Interviewer: The target is a bacterial methylated-DNA--protein-cysteine methyltransferase, with this sequence: MYYFKLTVTPVGELKLVASERGLAGILWENDDPHRTRFLPQTRDDDHPILVETARQLGEYFAGARRGFELPLDFAGTDFQKKVWQALVAIPFGETRSYSQIAREIGHPLAVRAVGAANGRNPLSIVAPCHRVIGANGKLTGFAGGLTVKAFLLALETSQPLPQPGEQGAQGRAGGAVMQAD

The starting binder is: REREEREREERERRARERLEKILKEASAEFPLPKALKRRGVSLRSILGAIFMKDYREARHHRRSPEPPPMSEEDEKEVREFLKKLQKLIESQ

Predicted complex (target, then binder):
């Protein structure tokens, strides 16, 4: 059973989806219904995980939050989960190439498959697929649209450098330090 | 080496020309929302992220107080701005 809440953001109305185990989805306003599937589902605007997700998203767009501290429930293949977990490890304001992600997850030749997994990322923004860029700098493999991806990248590069002691779910490589779980 | 480098340089030049064309057109058609200005987001930085690796060029990280939260009206303005920009880019 899944629960959902709609929340308005600068990048559109997002659909937040929770399972019994955690946040399962953040879907774009015009998301392809075949990209992710969360069935059966029912609306619950007071669901604790969804309320907290909306609050943290508000802080992110306000510039007050650089990482997310939410229980995540990734549903997918083992390969997809490796990719999505590697996304979570990309620090705020940084980017990676698809080949860098492929190397990080131990599959250096699987660049196309990494791109496909990135495009099927169920947890937009929180698992920052917008931070993964093609080799020529071209924005590809992003379900939320090119302009939204570019906006998120611009927003993150315009923020102050992290202050001493700042930590979040989207920390540097070596995630145990960042309390991402 | 010479051919690959020339081809890369030509691609970068064409991308920059397209960026500058769209920047000029967008700036003439619709203003950058004030909420984005306050957060250090510019039209050039957005377009740079689309066409060039320039989105990291403006590493003008601000050592300023946290900007105020976006109001509902601010969010609407940003959303409409992004939609207009997307349409302009697609028309190219």
């Amino acid at each position: 059973m899944y629960y959902f809440k709609l929340t308005v953001t600068p990048v559109g109305e997002l659909k937040l989806v929770a399972s019994e185990r955690g946040l399962a989805g953040i879907l774009w306003e015009n998301d392809d219904p075949h990209r992710t599937r969360f069935l059966p589902q029912t609306r619950d605007d007071d669901h604790p995980i969804l309320v907290e997700t909306a609050r943290q998203l508000g802080e992110y767009f306000a510039g007050a939050r650089r990482g997310f501290e939410l229980p995540l429930d990734f549903a997918g293949t083992d390969f997809q989960k490796k990719v999505w977990q590697a996304l979570v490890a990309i620090p705020f304001g940084e980017t990676r190439s698809y080949s860098q992600i492929a190397r990080e997850i131990g599959h250096p030749l699987a660049v196309r498959a990494v791109g496909a997994a990135n495009g099927r990322n169920p947890l937009s923004i929180v698992a920052p697929c917008h931070r993964v860029i093609g080799a020529n700098g071209k924005l590809t493999g992003f379900a939320g649209g090119l302009t939204v991806k570019a906006f998120l990248l611009a927003l993150e590069t315009s923020q102050p450098l992290p202050q001493p002691g700042e930590q979040g779910a989207q920390g540097r490589a070596g995630g145990a330090v960042m309390q991402a779980d | 080496r010479e051919r690959e480098e020339r081809e890369r340089e030509e691609r970068e030049r064409r991308a920059r020309e397209r960026l500058e064309k769209i920047l000029k057109e967008a700036s003439a058609e619709f203003p950058l929302p004030k909420a984005l200005k306050r957060r250090g987001v510019s039209l050039r930085s957005i377009l740079g992220a689309i066409f060039m690796k320039d989105y990291r060029e403006a590493r003008h990280h601000r050592r300023s107080p946290e900007p105020p939260p976006m109001s509902e009206e601010d969010e609407k303005e940003v959303r409409e701005f992004l939609k207009k920009l997307q349409k302009l880019i697609e028309s190219q």

Designer: Every structure and binding effect we discuss is a computed prediction rather than a measurement.

Interviewer: Take the binder edits V41I and M70F. These loop residues rest against the target, V41 on F151, A154 and L155, and M70 on P10. What happens?

Designer: The mutant is predicted to bind more tightly and becomes the reference. I41 keeps the target's A154 and L155, while F70 touches both P10 and F61. The ring may cover that nonpolar patch better, though either edit could be responsible.

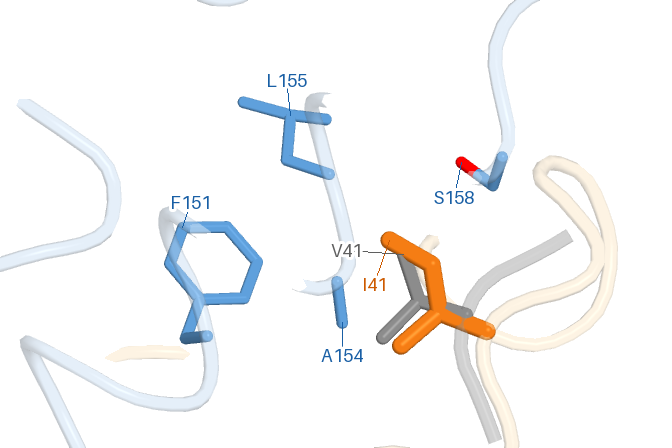
V41I beside target residues F151, A154, L155 and S158, with the old side chain gray, the new one orange and the target blue. Each close-up shows one of several predicted models, with close polar atoms joined by dashes; the description keeps to bonds found in a majority of the models.

Interviewer: What about R39Y with L85F? R39's backbone hydrogen-bonds to the target's S158, and L85 lies against its T147.

Designer: This pair is predicted to weaken binding greatly, so the reference stays. No reliable pose emerges, leaving no contacts to explain the loss.

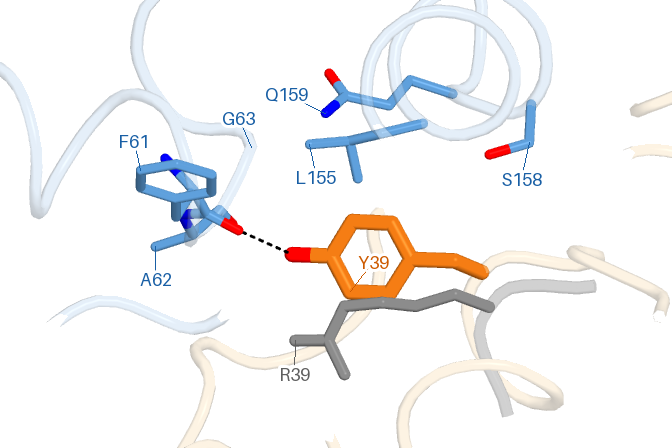
R39Y with target residues F61, A62, L155 and S158.

Interviewer: And I50V with L82V? I50 touches the target's L146, T147 and A150. L82 touches T147 and F151, with a backbone hydrogen bond to T147.

Designer: It comes out behind in the prediction. The binder shifts, V50 only grazes the target, and V82 retains just F151. Valine may be too short at one or both helical positions.

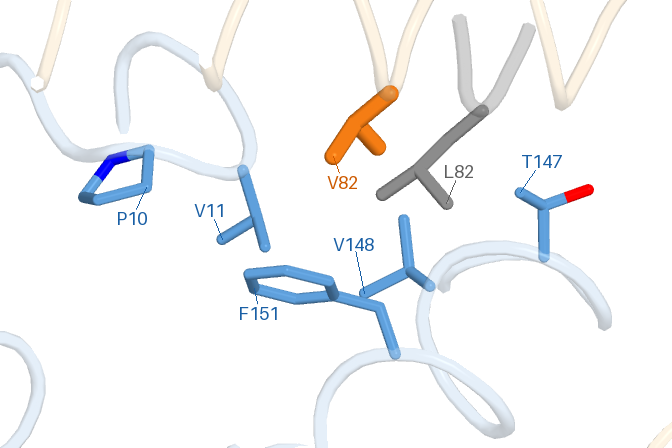
L82V with target residues P10, T147, V148 and F151.

Interviewer: Consider A49N, Y55E and P68G. A49 sits on the target's A150 and Y55 on T95 and L153, while P68 has no lasting contact.

Designer: Together they are predicted to strengthen binding, and all carry forward. N49 hydrogen-bonds to the backbone of the target's A150 and reaches L153. E55 leaves the interface, and G68 brushes A62. The amide's new bond is a plausible contributor, but it isn't tested alone.

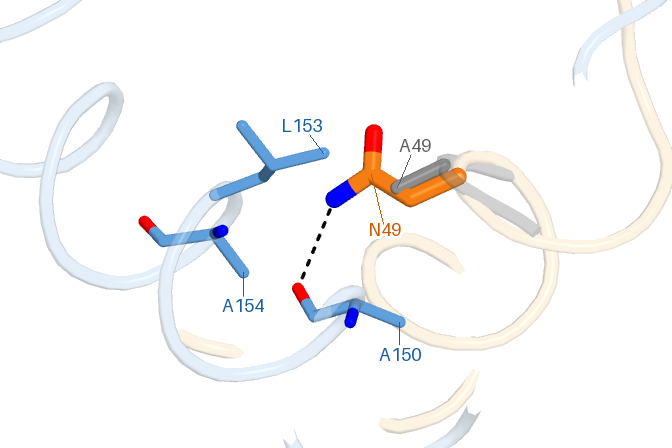
A49N with target residues A150, L153 and A154.

Interviewer: How about S42T, K53A and E75F? S42 makes no regular contact, K53 touches the target's A135, and E75 lies along V8, T9 and P10.

Designer: That mutant is predicted to bind more weakly. In a shifted pose, T42 still has no partner, A53 meets the target's G137, and F75 covers the same residues as glutamate. The binder's L82 also loses its packing against T147, which may contribute.

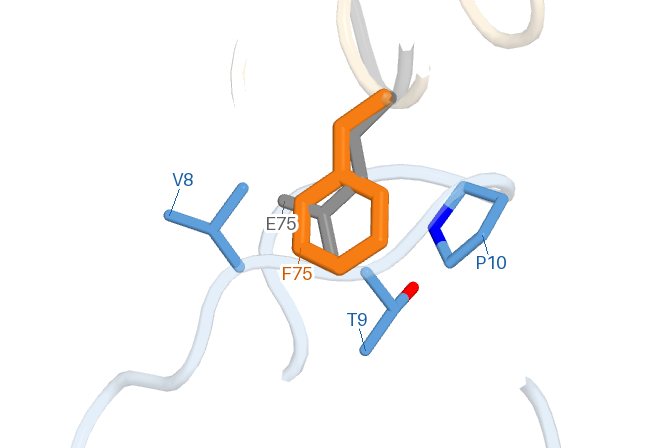
E75F with target residues V8, T9 and P10.

Interviewer: Suppose S42 stays, and only K53A and E75F replace those contacts.

Designer: The prediction again puts it behind the reference, so the loss doesn't require S42T. The pose moves, A53 scarcely reaches the target's G137, and F75 finds no new partner. Either the shortened lysine or the added ring could be the cost.

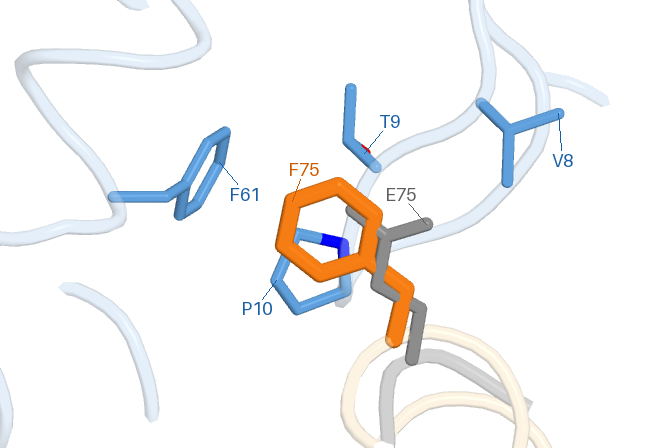
E75F with target residues V8, T9, P10 and F61.

Interviewer: Now G68L and E75K. G68 skims the target's A62, and E75 still lies along V8, T9 and P10.

Designer: This mutant comes out ahead in the prediction and is the new reference. As the pose adjusts, L68 forms a hydrogen bond with the target's A62, backbone to backbone. K75 keeps glutamate's contacts and bonds to the backbone of V8. Lysine can donate to a carbonyl, which glutamate normally cannot, and leucine may restrain the loop more than glycine.

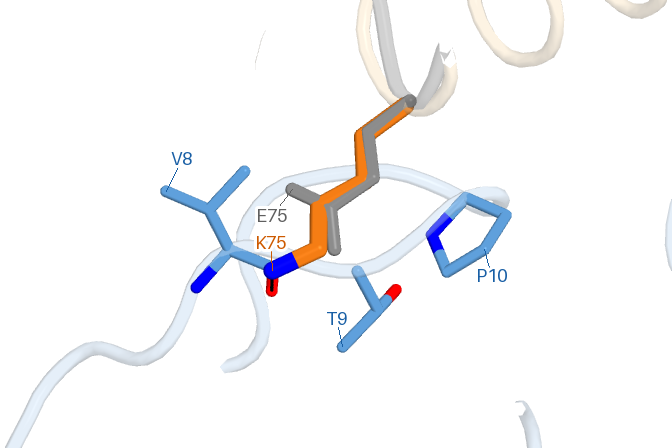
E75K with target residues V8, T9 and P10, the old binder overlaid on the new pose.

Interviewer: What do N49A and K75E do? N49 bonds to the target's backbone at A150 and touches L153, while K75 bonds to it at V8.

Designer: They are predicted to weaken binding. The binder moves, both bonds vanish, and A49 no longer reaches the target's L153. This supports having hydrogen-bond donors here, without separating their contributions.

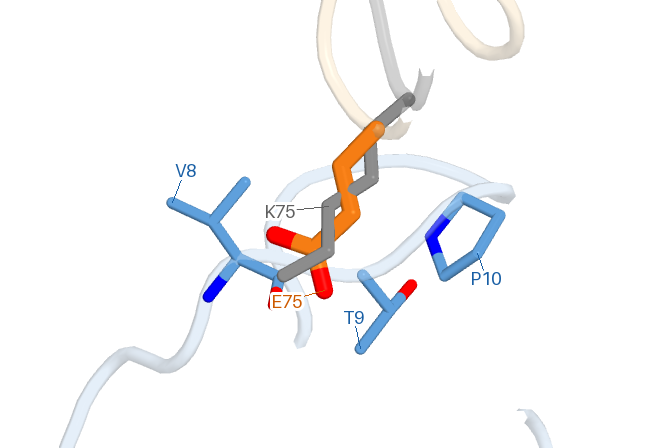
K75E with target residues V8, T9 and P10.

Interviewer: Then L82F with I89L? L82 nestles against the target's T147, V148 and F151, its backbone bonded to T147. I89 only brushes T147.

Designer: The mutant is predicted to bind more weakly. L89 remains marginal, while F82 loses that bond and the target's V148. Nearby, the binder's V78 loses F151, R79 its backbone bond with P10, and K83 its salt bridge with E29. The ring may keep this helix from seating closely.

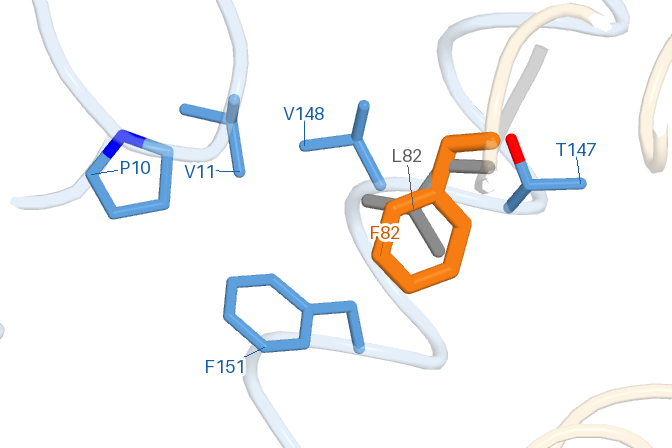
L82F with target residues P10, T147, V148 and F151.

Interviewer: How do I41F and F51A fare? I41 contacts the target's F151, A154, L155 and S158, and F51 has no consistent partner.

Designer: They come out behind in the prediction. F41 loses the target's S158, and A51 grazes N136 and G137. The binder shifts, breaking R39's bond to S158 and N49's to A150. Extra bulk at 41 might displace it, or removing F51 might alter its own packing.

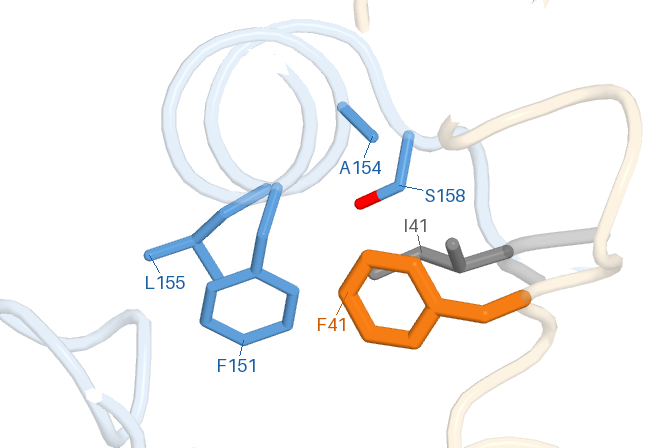
I41F with target residues F151, A154, L155 and S158.

Interviewer: What of K37R and F70W? K37 just reaches the target's L161, and F70 rests on P10 and F61.

Designer: Predicted binding is about the same, so the reference stands. R37 stays peripheral. W70 adds the target's F151 and a hydrogen bond to F61's backbone, but the binder's P69 loses A62. A larger ring seems to fit without a net gain.

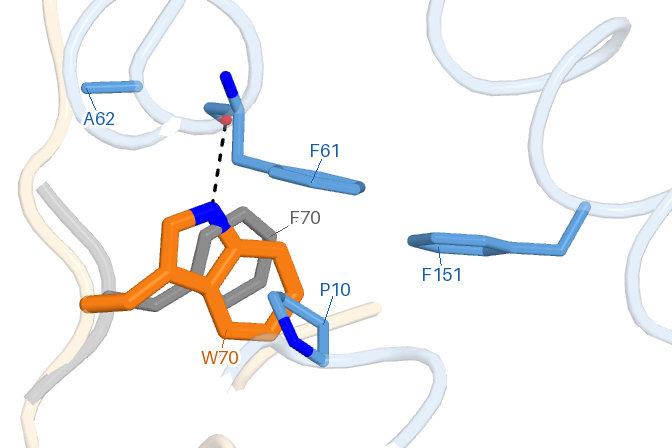
F70W with target residues P10, F61, A62 and F151.

Interviewer: And the loop edits R62Y and P65Y? R62 hardly touches the target's Q179, and P65 has no steady contact.

Designer: The mutant comes out roughly level in the prediction and isn't kept. With the pose shifted, Y62 brushes the target's R66, and Y65 settles against S158 and P160. Contacts at this edge may be worth little.

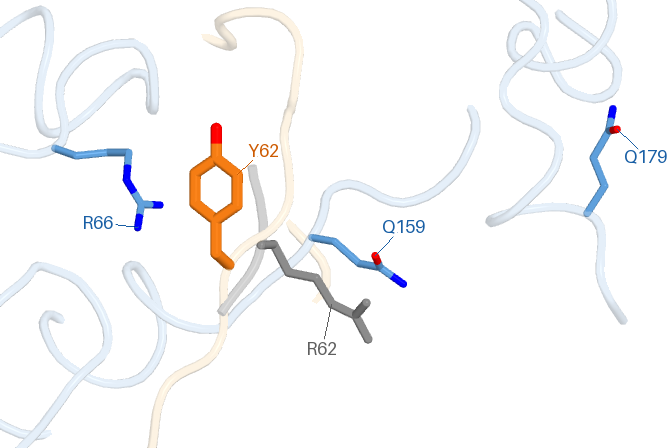
R62Y with target residues R66, Q159 and Q179.

Interviewer: Take R38Y, I50V and K75Q. R38 shares a backbone bond with the target's L161, I50 touches L146 and A150, and K75 bonds to V8's backbone.

Designer: This set is predicted to weaken binding. The pose changes, and although Y38 keeps its bond, V50 loses the target's A150 and Q75 makes no bond to V8. Both replacements are shorter than the residues they displace, so reach may be the problem.

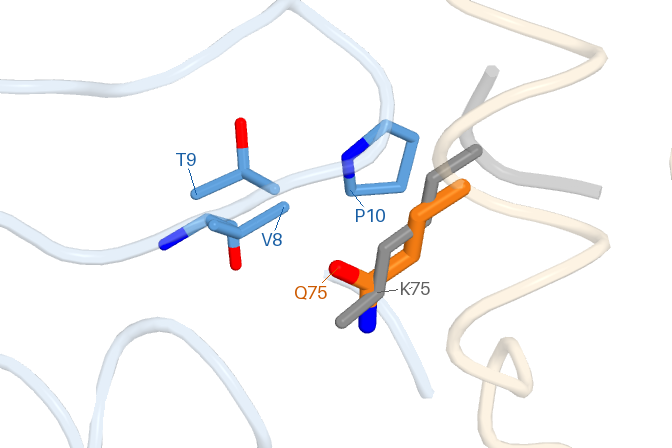
K75Q with target residues V8, T9 and P10.

Interviewer: What if R39K accompanies L82F? R39's backbone bonds to the target's S158, and L82 sits against T147, V148 and F151.

Designer: The mutant is predicted to bind more weakly. In the altered pose, K39 keeps its bond and adds others to the backbone of the target's F61 and A62. F82 again loses V148 and the T147 bond, while the binder's V78 and R79 lose the same contacts as before. That recurrence casts suspicion on the ring.

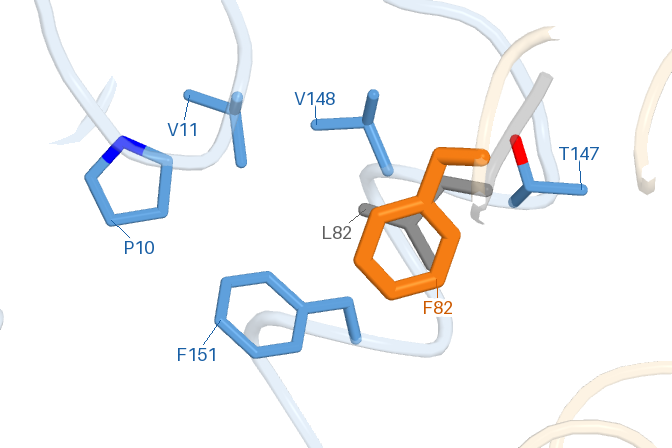
L82F with target residues P10, T147, V148 and F151.

Interviewer: How about H61V and R62N? Both binder residues skim the target's Q179, and H61 also skims its R66.

Designer: Predicted binding hardly changes, and the reference stays. V61 brushes the target's R66, E156 and Q179, and N62 its R66, Q159 and P160. Exchanging such glancing contacts probably matters little.

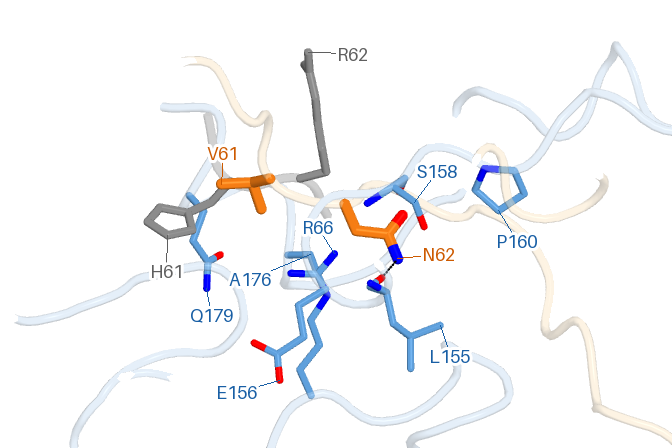
H61V and R62N with target residues R66, E156, P160 and Q179.

Interviewer: Consider F51W, R62K and L82F. F51 has no regular partner, R62 grazes the target's Q179, and L82 meets T147, V148 and F151.

Designer: This one comes out far behind in the prediction. The binder shifts, W51 finds no lasting contact, and K62 only brushes the target's A173. F82 brings the familiar losses along its helix. These contacts don't explain why the drop is so much larger.

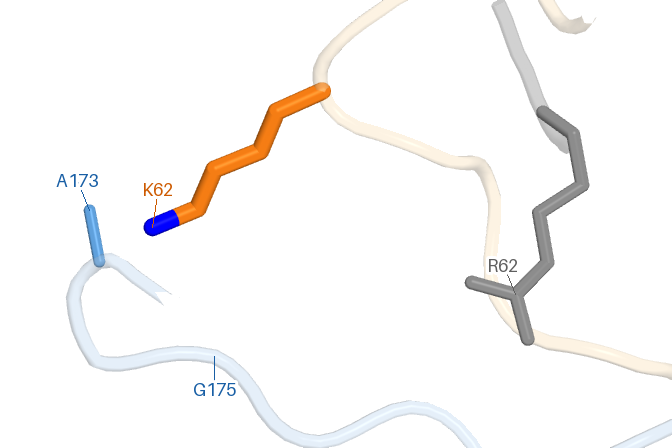
R62K with target residues A173 and G175, the old binder overlaid on the new pose.

Interviewer: And F70V with R79K? F70 covers the target's P10 and F61. R79 has a backbone bond with P10, touches G12 and forms a salt bridge with E29.

Designer: The pair is predicted to weaken binding. K79 preserves arginine's contacts, but V70 touches only the target's A62. As the pose moves, the binder's P69 loses A62 and K83 loses E29. Uncovering P10 and F61 seems the likelier cause.

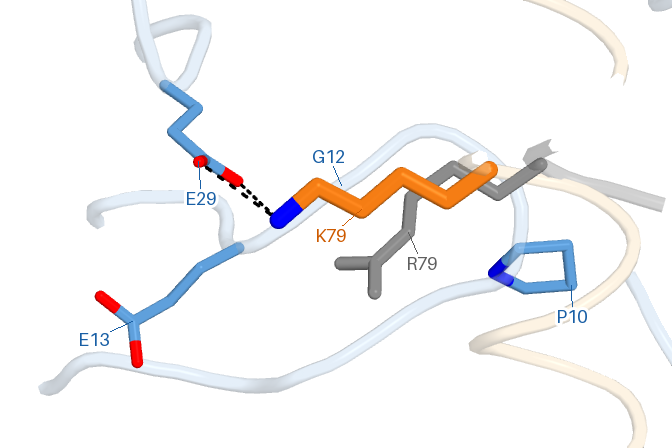
R79K with target residues P10, G12, E13 and E29.

Interviewer: What about R39M and I89G? R39 has its backbone bond to the target's S158, and I89 lightly touches T147.

Designer: The mutant is predicted to bind much more weakly. M39 loses that bond and merely grazes its surroundings, and G89 has no steady contact. The binder shifts, and its L82 and Q86 lose bonds to the target's T147 and L146 respectively. Losing the charge could matter, as could glycine loosening the helix.

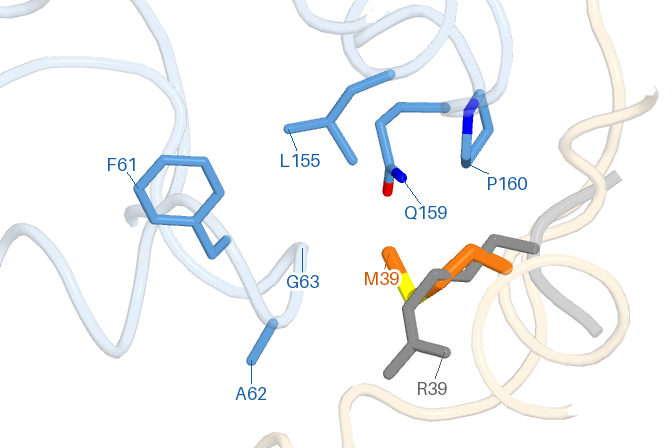
R39M with target residues F61, A62, L155 and Q159.

Interviewer: Which design is best overall?

Designer: The reference carrying V41I, A49N, Y55E, P68L, M70F and E75K. It is predicted to bind far more tightly than the start, with a confidently modelled interface. Its sequence is: REREEREREERERRARERLEKILKEASAEFPLPKALKRRGISLRSILGNIFMKDEREARHHRRSPEPLPFSEEDKKEVREFLKKLQKLIESQ

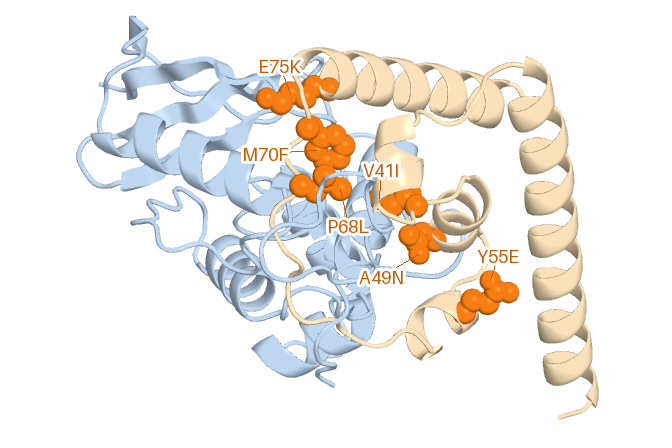
The final complex, with the target pale blue, the binder pale orange and side chains that differ from the start as orange spheres.

Interviewer: So what does this target want from a binder?

Designer: The predictions favor aliphatic side chains against the target's helix from L146 to L155, namely the binder's I41, I50, V78 and L82. They also favor an aromatic ring at binder position 70, either phenylalanine or tryptophan, over the target's P10 and F61.

Around that core, they favor hydrogen bonds to the target's backbone: from N49 to A150, K75 to V8, Q86 to L146 and T147, and L68's own backbone to A62. The binder's R79 and K83 supply positive charge beside the target's E29, and arginine remains the preferred choice at 39. Binder positions 37, 61, 62 and 65 appear tolerant.

Since the edits come in groups, the cautions are inferences. The predictions disfavor mutants with valine at binder positions 50, 70 or 82, phenylalanine at 41 or 82, or a replacement for K75 that drops its hydrogen bond.